# Tuning a minibinder against citrate lyase acyl carrier protein

The target is the acyl carrier protein of bacterial citrate lyase, the enzyme complex that cleaves citrate.

Target sequence: MEIIKDALAGTLESSDVMVRIGPCDEPGIHLELESLVKQQFGNAIERVARETLAKLGVERAHVVIDDKGALECVLRARVQAAVMRAAEQTEIQWGAI

Starting 69-residue minibinder: PSEKEILREILREFKKDPKDKKTRNKLRKIAKKFKKAGEKIIAEFIEKLLKVENPEMREYLREAILSFL

Predicted starting complex, target first:
Amino acid sequence: MEIIKDALAGTLESSDVMVRIGPCDEPGIHLELESLVKQQFGNAIERVARETLAKLGVERAHVVIDDKGALECVLRARVQAAVMRAAEQTEIQWGAI
Amino acid sequence: PSEKEILREILREFKKDPKDKKTRNKLRKIAKKFKKAGEKIIAEFIEKLLKVENPEMREYLREAILSFL
Repeated sequence: MEIIKDALAGTLESSDVMVRIGPCDEPGIHLELESLVKQQFGNAIERVARETLAKLGVERAHVVIDDKGALECVLRARVQAAVMRAAEQTEIQWGAI
Repeated sequence: PSEKEILREILREFKKDPKDKKTRNKLRKIAKKFKKAGEKIIAEFIEKLLKVENPEMREYLREAILSFL
């Protein structure tokens, strides 16, 4: 799945996460993370985001995550929505969730 | 209120009582409205939400719908 434009999903509200994704000419996922719980859970947040992107078939992107304490299912949902918007994907990949 | 705002409210009700038949009927009706309006992604997520029984998958699907509103 190719990221062709900038998009976002989520909010900066408590217990939510904002995920921004954009095109990148460099291979790989270039991820920036801010989180209220970064010291304790930053590695887990990054792992879940990278796993979700990999399942969706995203091989190159800039990704910015601003976490306000979201549950993993919320993070996965926001990553999926941001990717679908940024790739202009109109069909749901049920196997990737 | 917009159809999207109505759906947000129904999804809050669904979280409190996922098995409530009145709430599920509201979801079926509004899914038809979104499908008719060309919002196929939202409608497909709602239809899937009504079929799954796993609580974690239900919460994921509820949040997935919210991400598109």

The site on the target combines a helical stretch, from C73 to R85, with a following loop that carries the hydrophobic I92, W94 and I97. The binder's helix 3 mainly faces the loop, while its helix 4 mainly faces the helical stretch.

All structures and binding outcomes here are computed predictions, not laboratory measurements. Each mutant is compared with the parent, meaning the best design so far.

## 1. Y60F

Binder Y60, on helix 4, rests against target R76, A77 and I97 and hydrogen-bonds to Q80. Y60F removes its hydroxyl.

The result is a predicted gain, and this mutant becomes the parent. F60 keeps the packing without the hydrogen bond, suggesting that a nonpolar ring suits this spot better.

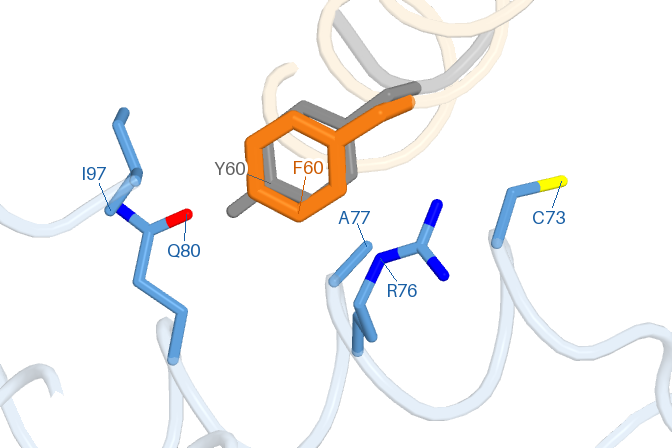
Y60F, with the old side chain gray, the new one orange, and target residues including R76, A77, Q80 and I97 blue. Here and below, any dashes link polar atoms that lie close in one sampled model; only those that persist from model to model count as bonds in the text.

## 2. E44D and F68W

E44D shortens a helix 3 side chain that touches target I92. F68W enlarges a helix 4 ring lying on target A81 and M84.

The pair is strongly disfavored by the calculation. No reliable binding arrangement emerges, and the blame cannot be assigned to either mutation.

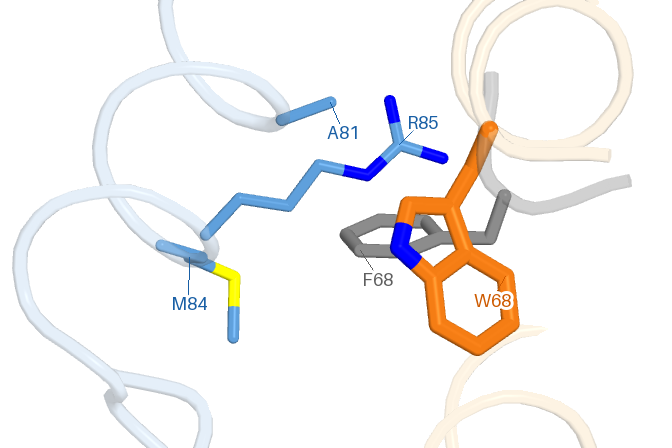
F68W overlaid on the parent's pose, near target A81, M84 and R85.

## 3. A64S

Binder A64, on helix 4, only grazes target A77 and Q80. A64S adds a hydroxyl.

The mutant underperforms badly in silico, and its placement becomes uncertain. A partly buried hydroxyl may be costly in this parent, but the contacts do not explain so large an effect.

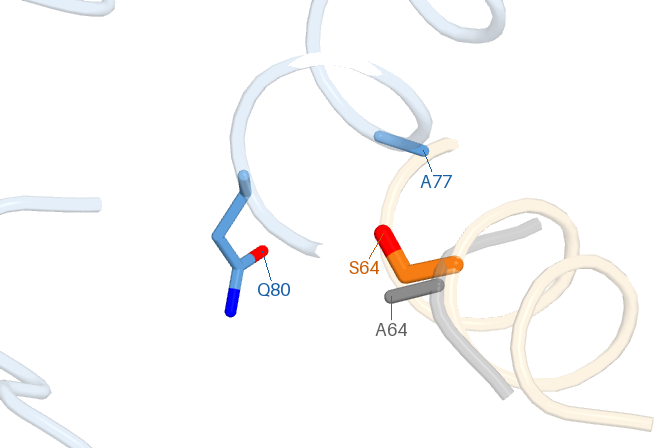
A64S laid onto the parent's pose, beside target A77 and Q80.

## 4. E56I and L61M

On helix 4, E56I replaces a glutamate with no consistent target contact, and L61M replaces a leucine that leans on target W94.

A large predicted loss follows, with no dependable pose. Losing a charge or introducing the more flexible methionine could each contribute.

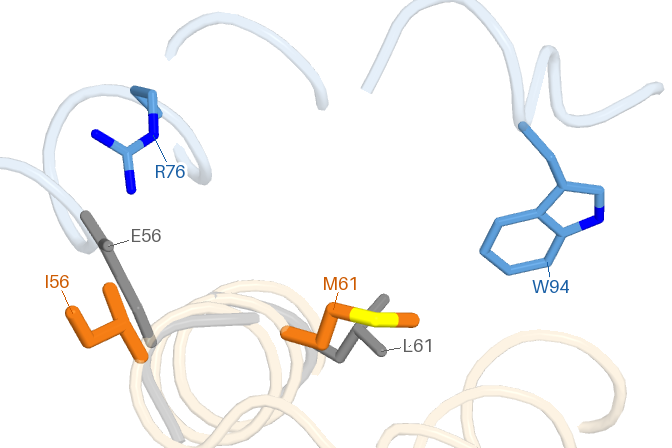
L61M and E56I overlaid on the parent's pose, with target R76 and W94.

## 5. K48G and A64K

K48G removes a helix 3 side chain that lies against target W94. A64K puts a long, charged chain where alanine skims target A77 and Q80.

The calculation disfavors this mutant, and the binder docks differently. K64 meets target A77 and W94 and hydrogen-bonds to Q80, while G48 brushes target L71 and C73. The shift may reflect crowding at 64, lost packing at 48, or both.

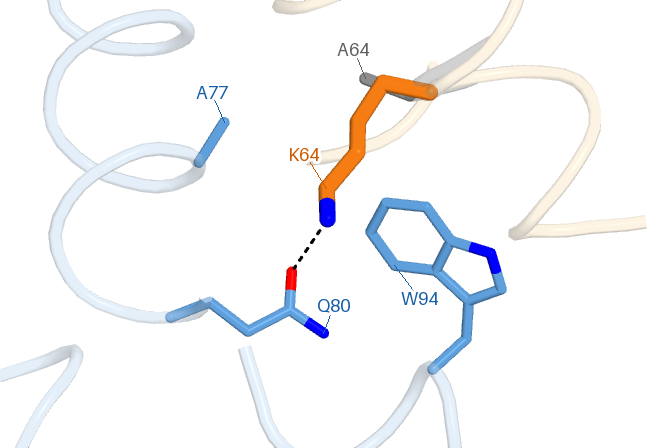
A64K with target A77, Q80 and W94, the parent overlaid on the mutant's pose.

## 6. L61M and F68Y

L61M again alters the leucine beside target W94, now alongside F68Y, which adds a hydroxyl to the ring on target A81 and M84.

Together they bring a large predicted loss and cannot be placed reliably. Both mutants containing L61M fare poorly, which casts suspicion on methionine without isolating it.

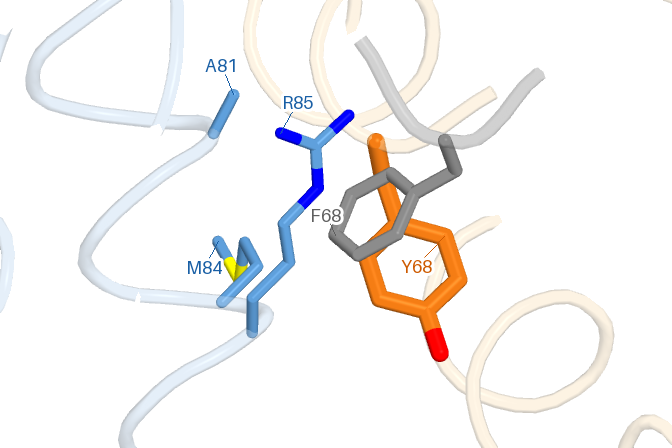
F68Y near target A81, M84 and R85.

## 7. F60W

F60W enlarges the binder ring nestled among target R76, A77 and I97.

This mutant underperforms by a wide margin in silico and has no trustworthy pose. Since phenylalanine and tyrosine both fit, the space probably accepts a single ring more readily than a broad indole.

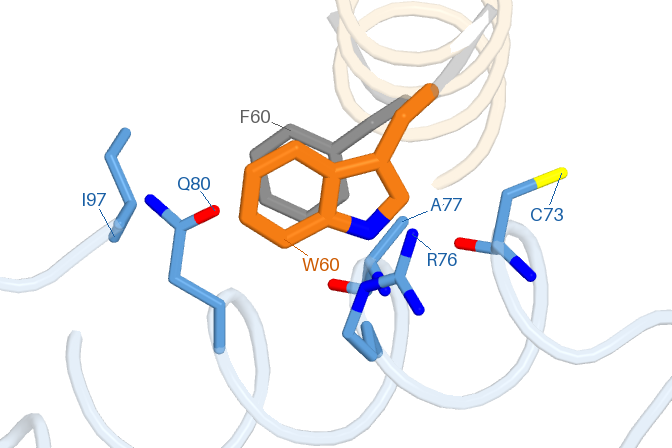
F60W laid onto the parent's pose, among target C73, R76, A77, Q80 and I97.

## 8. L61I

L61I moves the branch point of the binder side chain touching target W94.

The prediction is essentially unchanged, so the parent keeps leucine. I61 only just reaches W94, which suggests that close contact is dispensable if the residue stays aliphatic and similar in size.

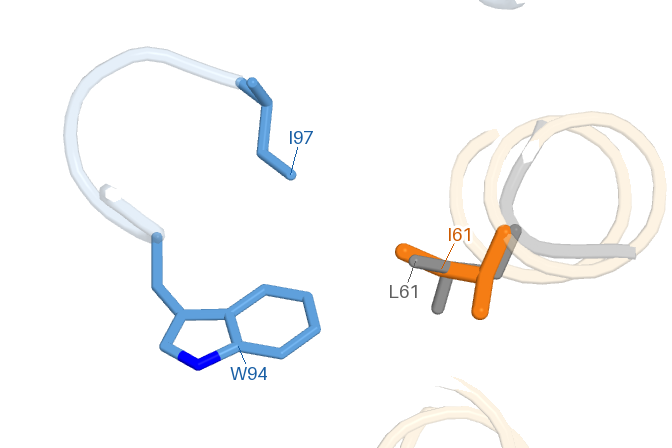
L61I beside target W94 and I97.

## 9. E44V and K48Y

E44V and K48Y replace charged helix 3 residues that contact target I92 and W94, respectively.

The predicted loss is large, and no clear docking is found. Hydrophobic neighbors do not guarantee that more hydrophobic replacements will help. Valine's weak helix preference or tyrosine's bulk might be responsible.

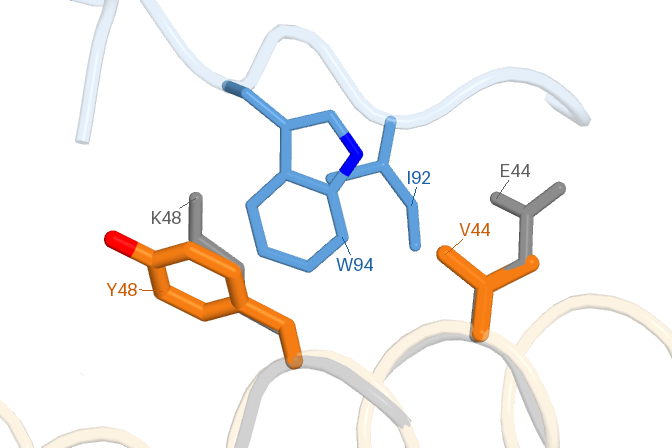
K48Y and E44V overlaid on the parent's pose, with target I92 and W94.

## 10. F45S

Binder F45, on helix 3, presses against target I92 and W94. F45S trades its ring for a small polar group.

The calculation strongly disfavors the mutation and yields no settled pose. The ring likely anchors the target loop through nonpolar surface that serine cannot supply.

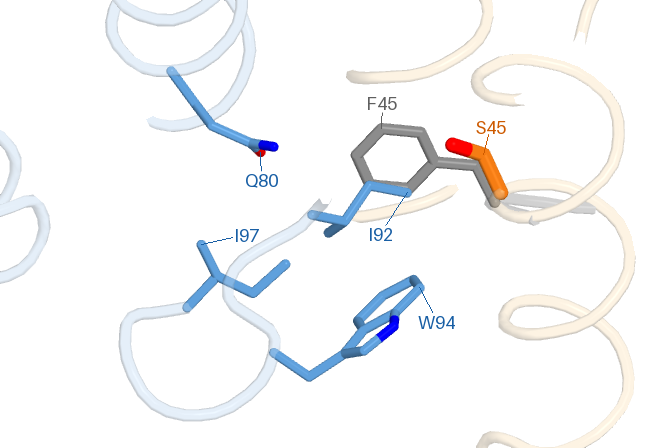
F45S laid onto the parent's pose, near target Q80, I92, W94 and I97.

## 11. E44R

E44R reverses the charge of the binder residue alongside target I92.

It underperforms in silico. R44 still touches I92, but binder L61 loses contact with target W94. Weakening that contact mattered little with L61I, so arginine's positive charge or length may be the greater problem.

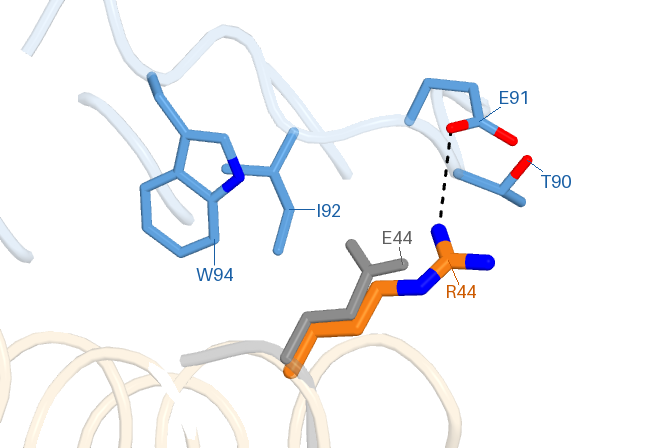
E44R with target T90, E91, I92 and W94.

## 12. F45W

F45W keeps an aromatic residue at the binder position facing target I92 and W94, but makes it bigger.

The outcome is a large predicted loss, with the binding geometry left uncertain. As serine is also disfavored, this position appears to need a close match of size and shape.

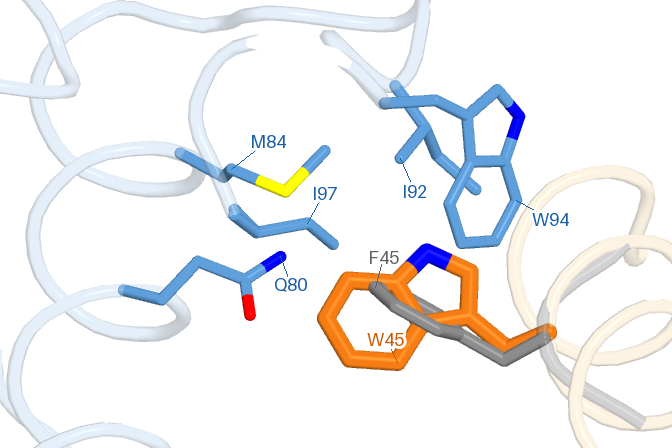
F45W overlaid on the parent's pose, among target Q80, M84, I92, W94 and I97.

## 13. E63W and A64S

Binder E63, on helix 4, touches target V74 and forms a salt bridge and a backbone hydrogen bond with R78. E63W comes paired with A64S, at the alanine lightly touching target A77 and Q80.

This mutant far outperforms the parent in silico, and both mutations are carried forward. W63 spreads across target D16, V74 and R78, while S64 remains a marginal contact. An indole can cover both valine and the flat face of arginine, plausibly outweighing the lost salt bridge. A64S alone was strongly disfavored in the same parent, so the gain seems to need W63, though whether serine helps beside it is unknown.

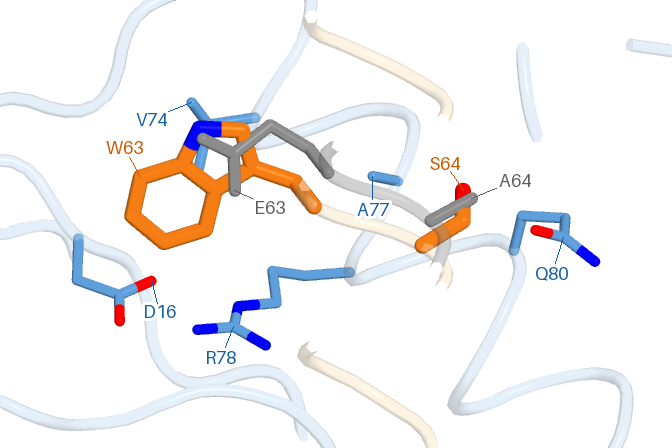
E63W and A64S with target D16, V74, A77, R78 and Q80.

## 14. L61E

L61E introduces a negative charge where the new parent's leucine meets target W94.

It is heavily disfavored by the calculation, and no convincing pose remains. Given that isoleucine was tolerated, the likely cost is placing a carboxylate in nonpolar surroundings.

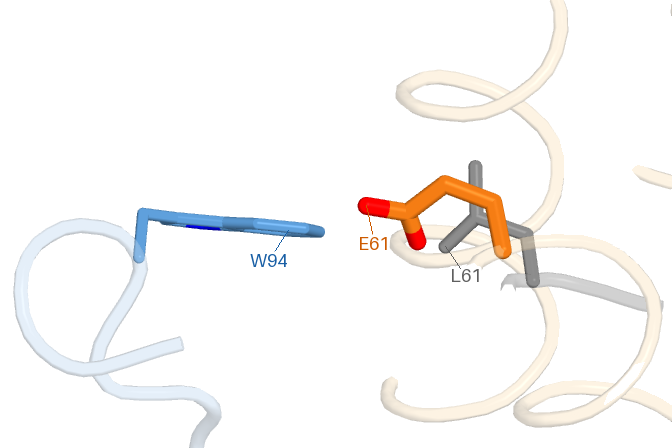
L61E beside target W94.

## 15. I41E and S64I

I41E puts a charge on helix 3, replacing an isoleucine that contacts target M84, T90 and I92 in the starting design. S64I adds bulk where serine grazes target A77 and Q80.

A large predicted loss results, without a credible placement. Either burying a charge at 41 or crowding at 64 could account for it.

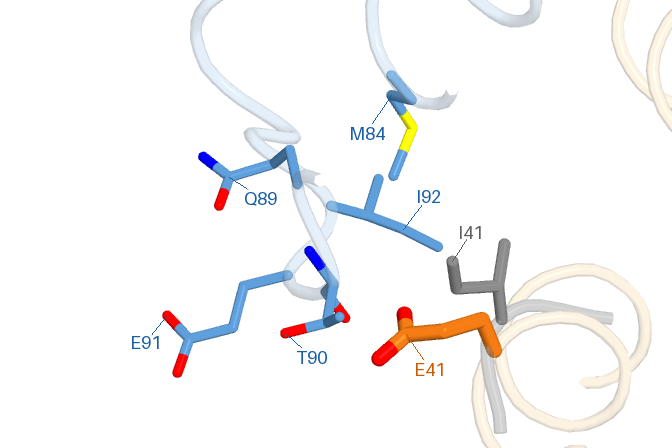
I41E laid onto the parent's pose, near target M84, T90 and I92.

## 16. F68W

F68W returns on its own, expanding the binder ring that sits on target A81 and M84.

The calculation favors it, and it joins the parent. W68 keeps those contacts and extends to target R85, probably burying more surface. The loss in mutant 2 may therefore have come from E44D, or from the different residues then at 63 and 64.

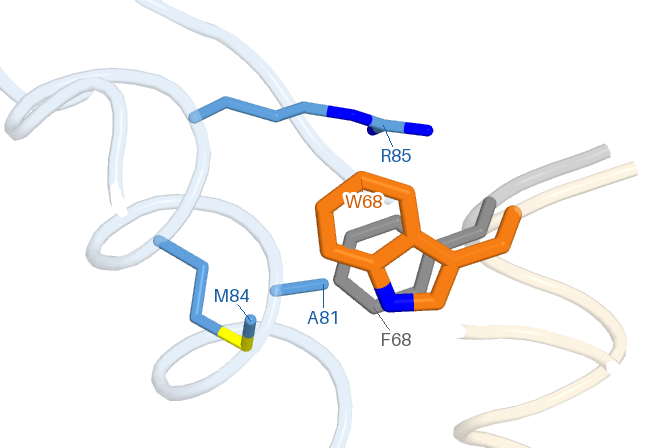
F68W with target A81, M84 and R85.

## 17. F45M and E59L

F45M swaps the ring against target I92 and W94 for a flexible chain. E59L replaces a helix 4 glutamate that touches target C73 in this parent.

The pair underperforms severely in silico, leaving no well-defined pose. This fits a need for phenylalanine at 45, although E59L may also contribute.

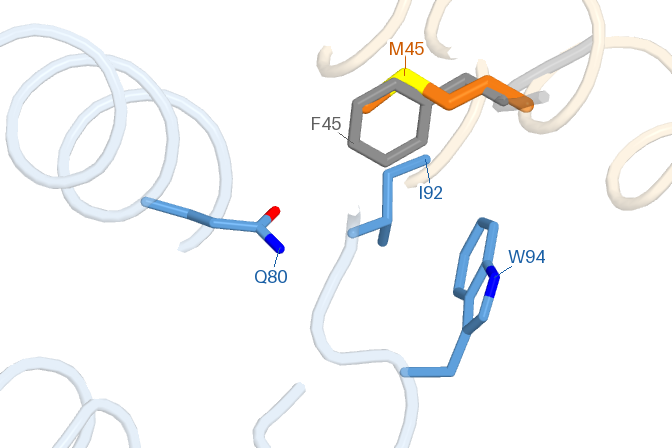
F45M near target Q80, I92 and W94.

## 18. E44Q

In this parent, binder E44 lies against target I92 and W94 and hydrogen-bonds to W94. E44Q removes its charge while preserving its length.

The calculation shows no clear preference, and E44 stays. Q44 contacts only I92, and binder L61 also parts from W94. Neither those W94 contacts nor the negative charge seems essential, so the loss with E44R more likely arose from arginine itself.

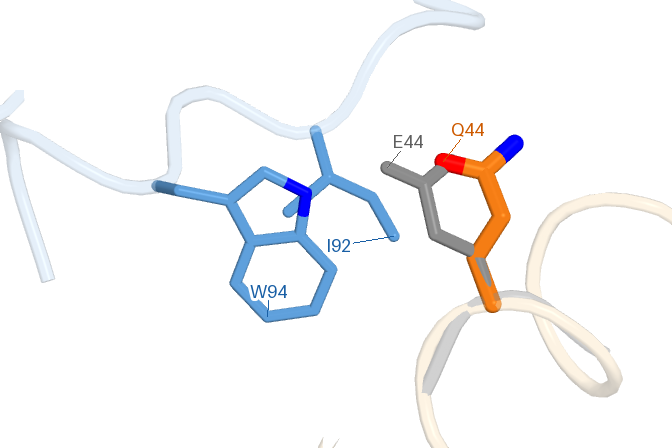
E44Q beside target I92 and W94.

## 19. W63Q

W63Q replaces the binder indole covering target D16, V74 and R78 with a smaller, polar amide.

The predicted loss is large, and the parent is retained. The binder adopts another pose, in which Q63 hydrogen-bonds to target R20. This supports the idea that W63 helps hold helix 4 at its site.

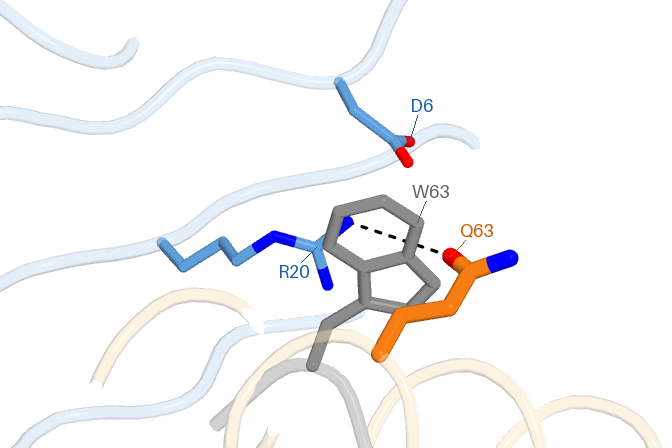
W63Q with target D6 and R20, the parent overlaid on the mutant's pose.

## The resulting design and what the target wants

The best design overall is mutant 16, carrying Y60F, E63W, A64S and F68W. It far outperforms the starting design in silico, and its interface is predicted with confidence.

Final sequence: PSEKEILREILREFKKDPKDKKTRNKLRKIAKKFKKAGEKIIAEFIEKLLKVENPEMREFLRWSILSWL

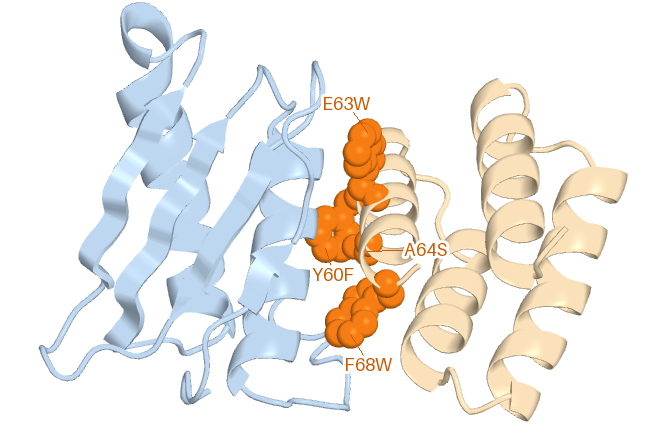
The final complex, with the target pale blue, the binder pale orange, and side chains that differ from the start as orange spheres.

The predictions favor aromatic residues sized to each patch. On binder helix 4, that means phenylalanine at 60 against target R76, A77 and I97, tryptophan at 63 over D16, V74 and R78, and, in that setting, tryptophan at 68 on A81, M84 and R85. Binder S67, never varied, adds hydrogen bonds to target R78 and R85.

Facing the target loop, they favor phenylalanine at binder position 45, leucine or isoleucine at 61, and glutamate or glutamine at 44. Binder I41, K48 and a small residue at 64 look worth keeping, though that evidence comes from paired mutations.

The calculation disfavors tryptophan at 45 or 60, serine at 45, arginine at 44, glutamate at 61 and glutamine at 63. Serine at 64 fares well only alongside W63, so a mutation's predicted value can depend on its neighbors.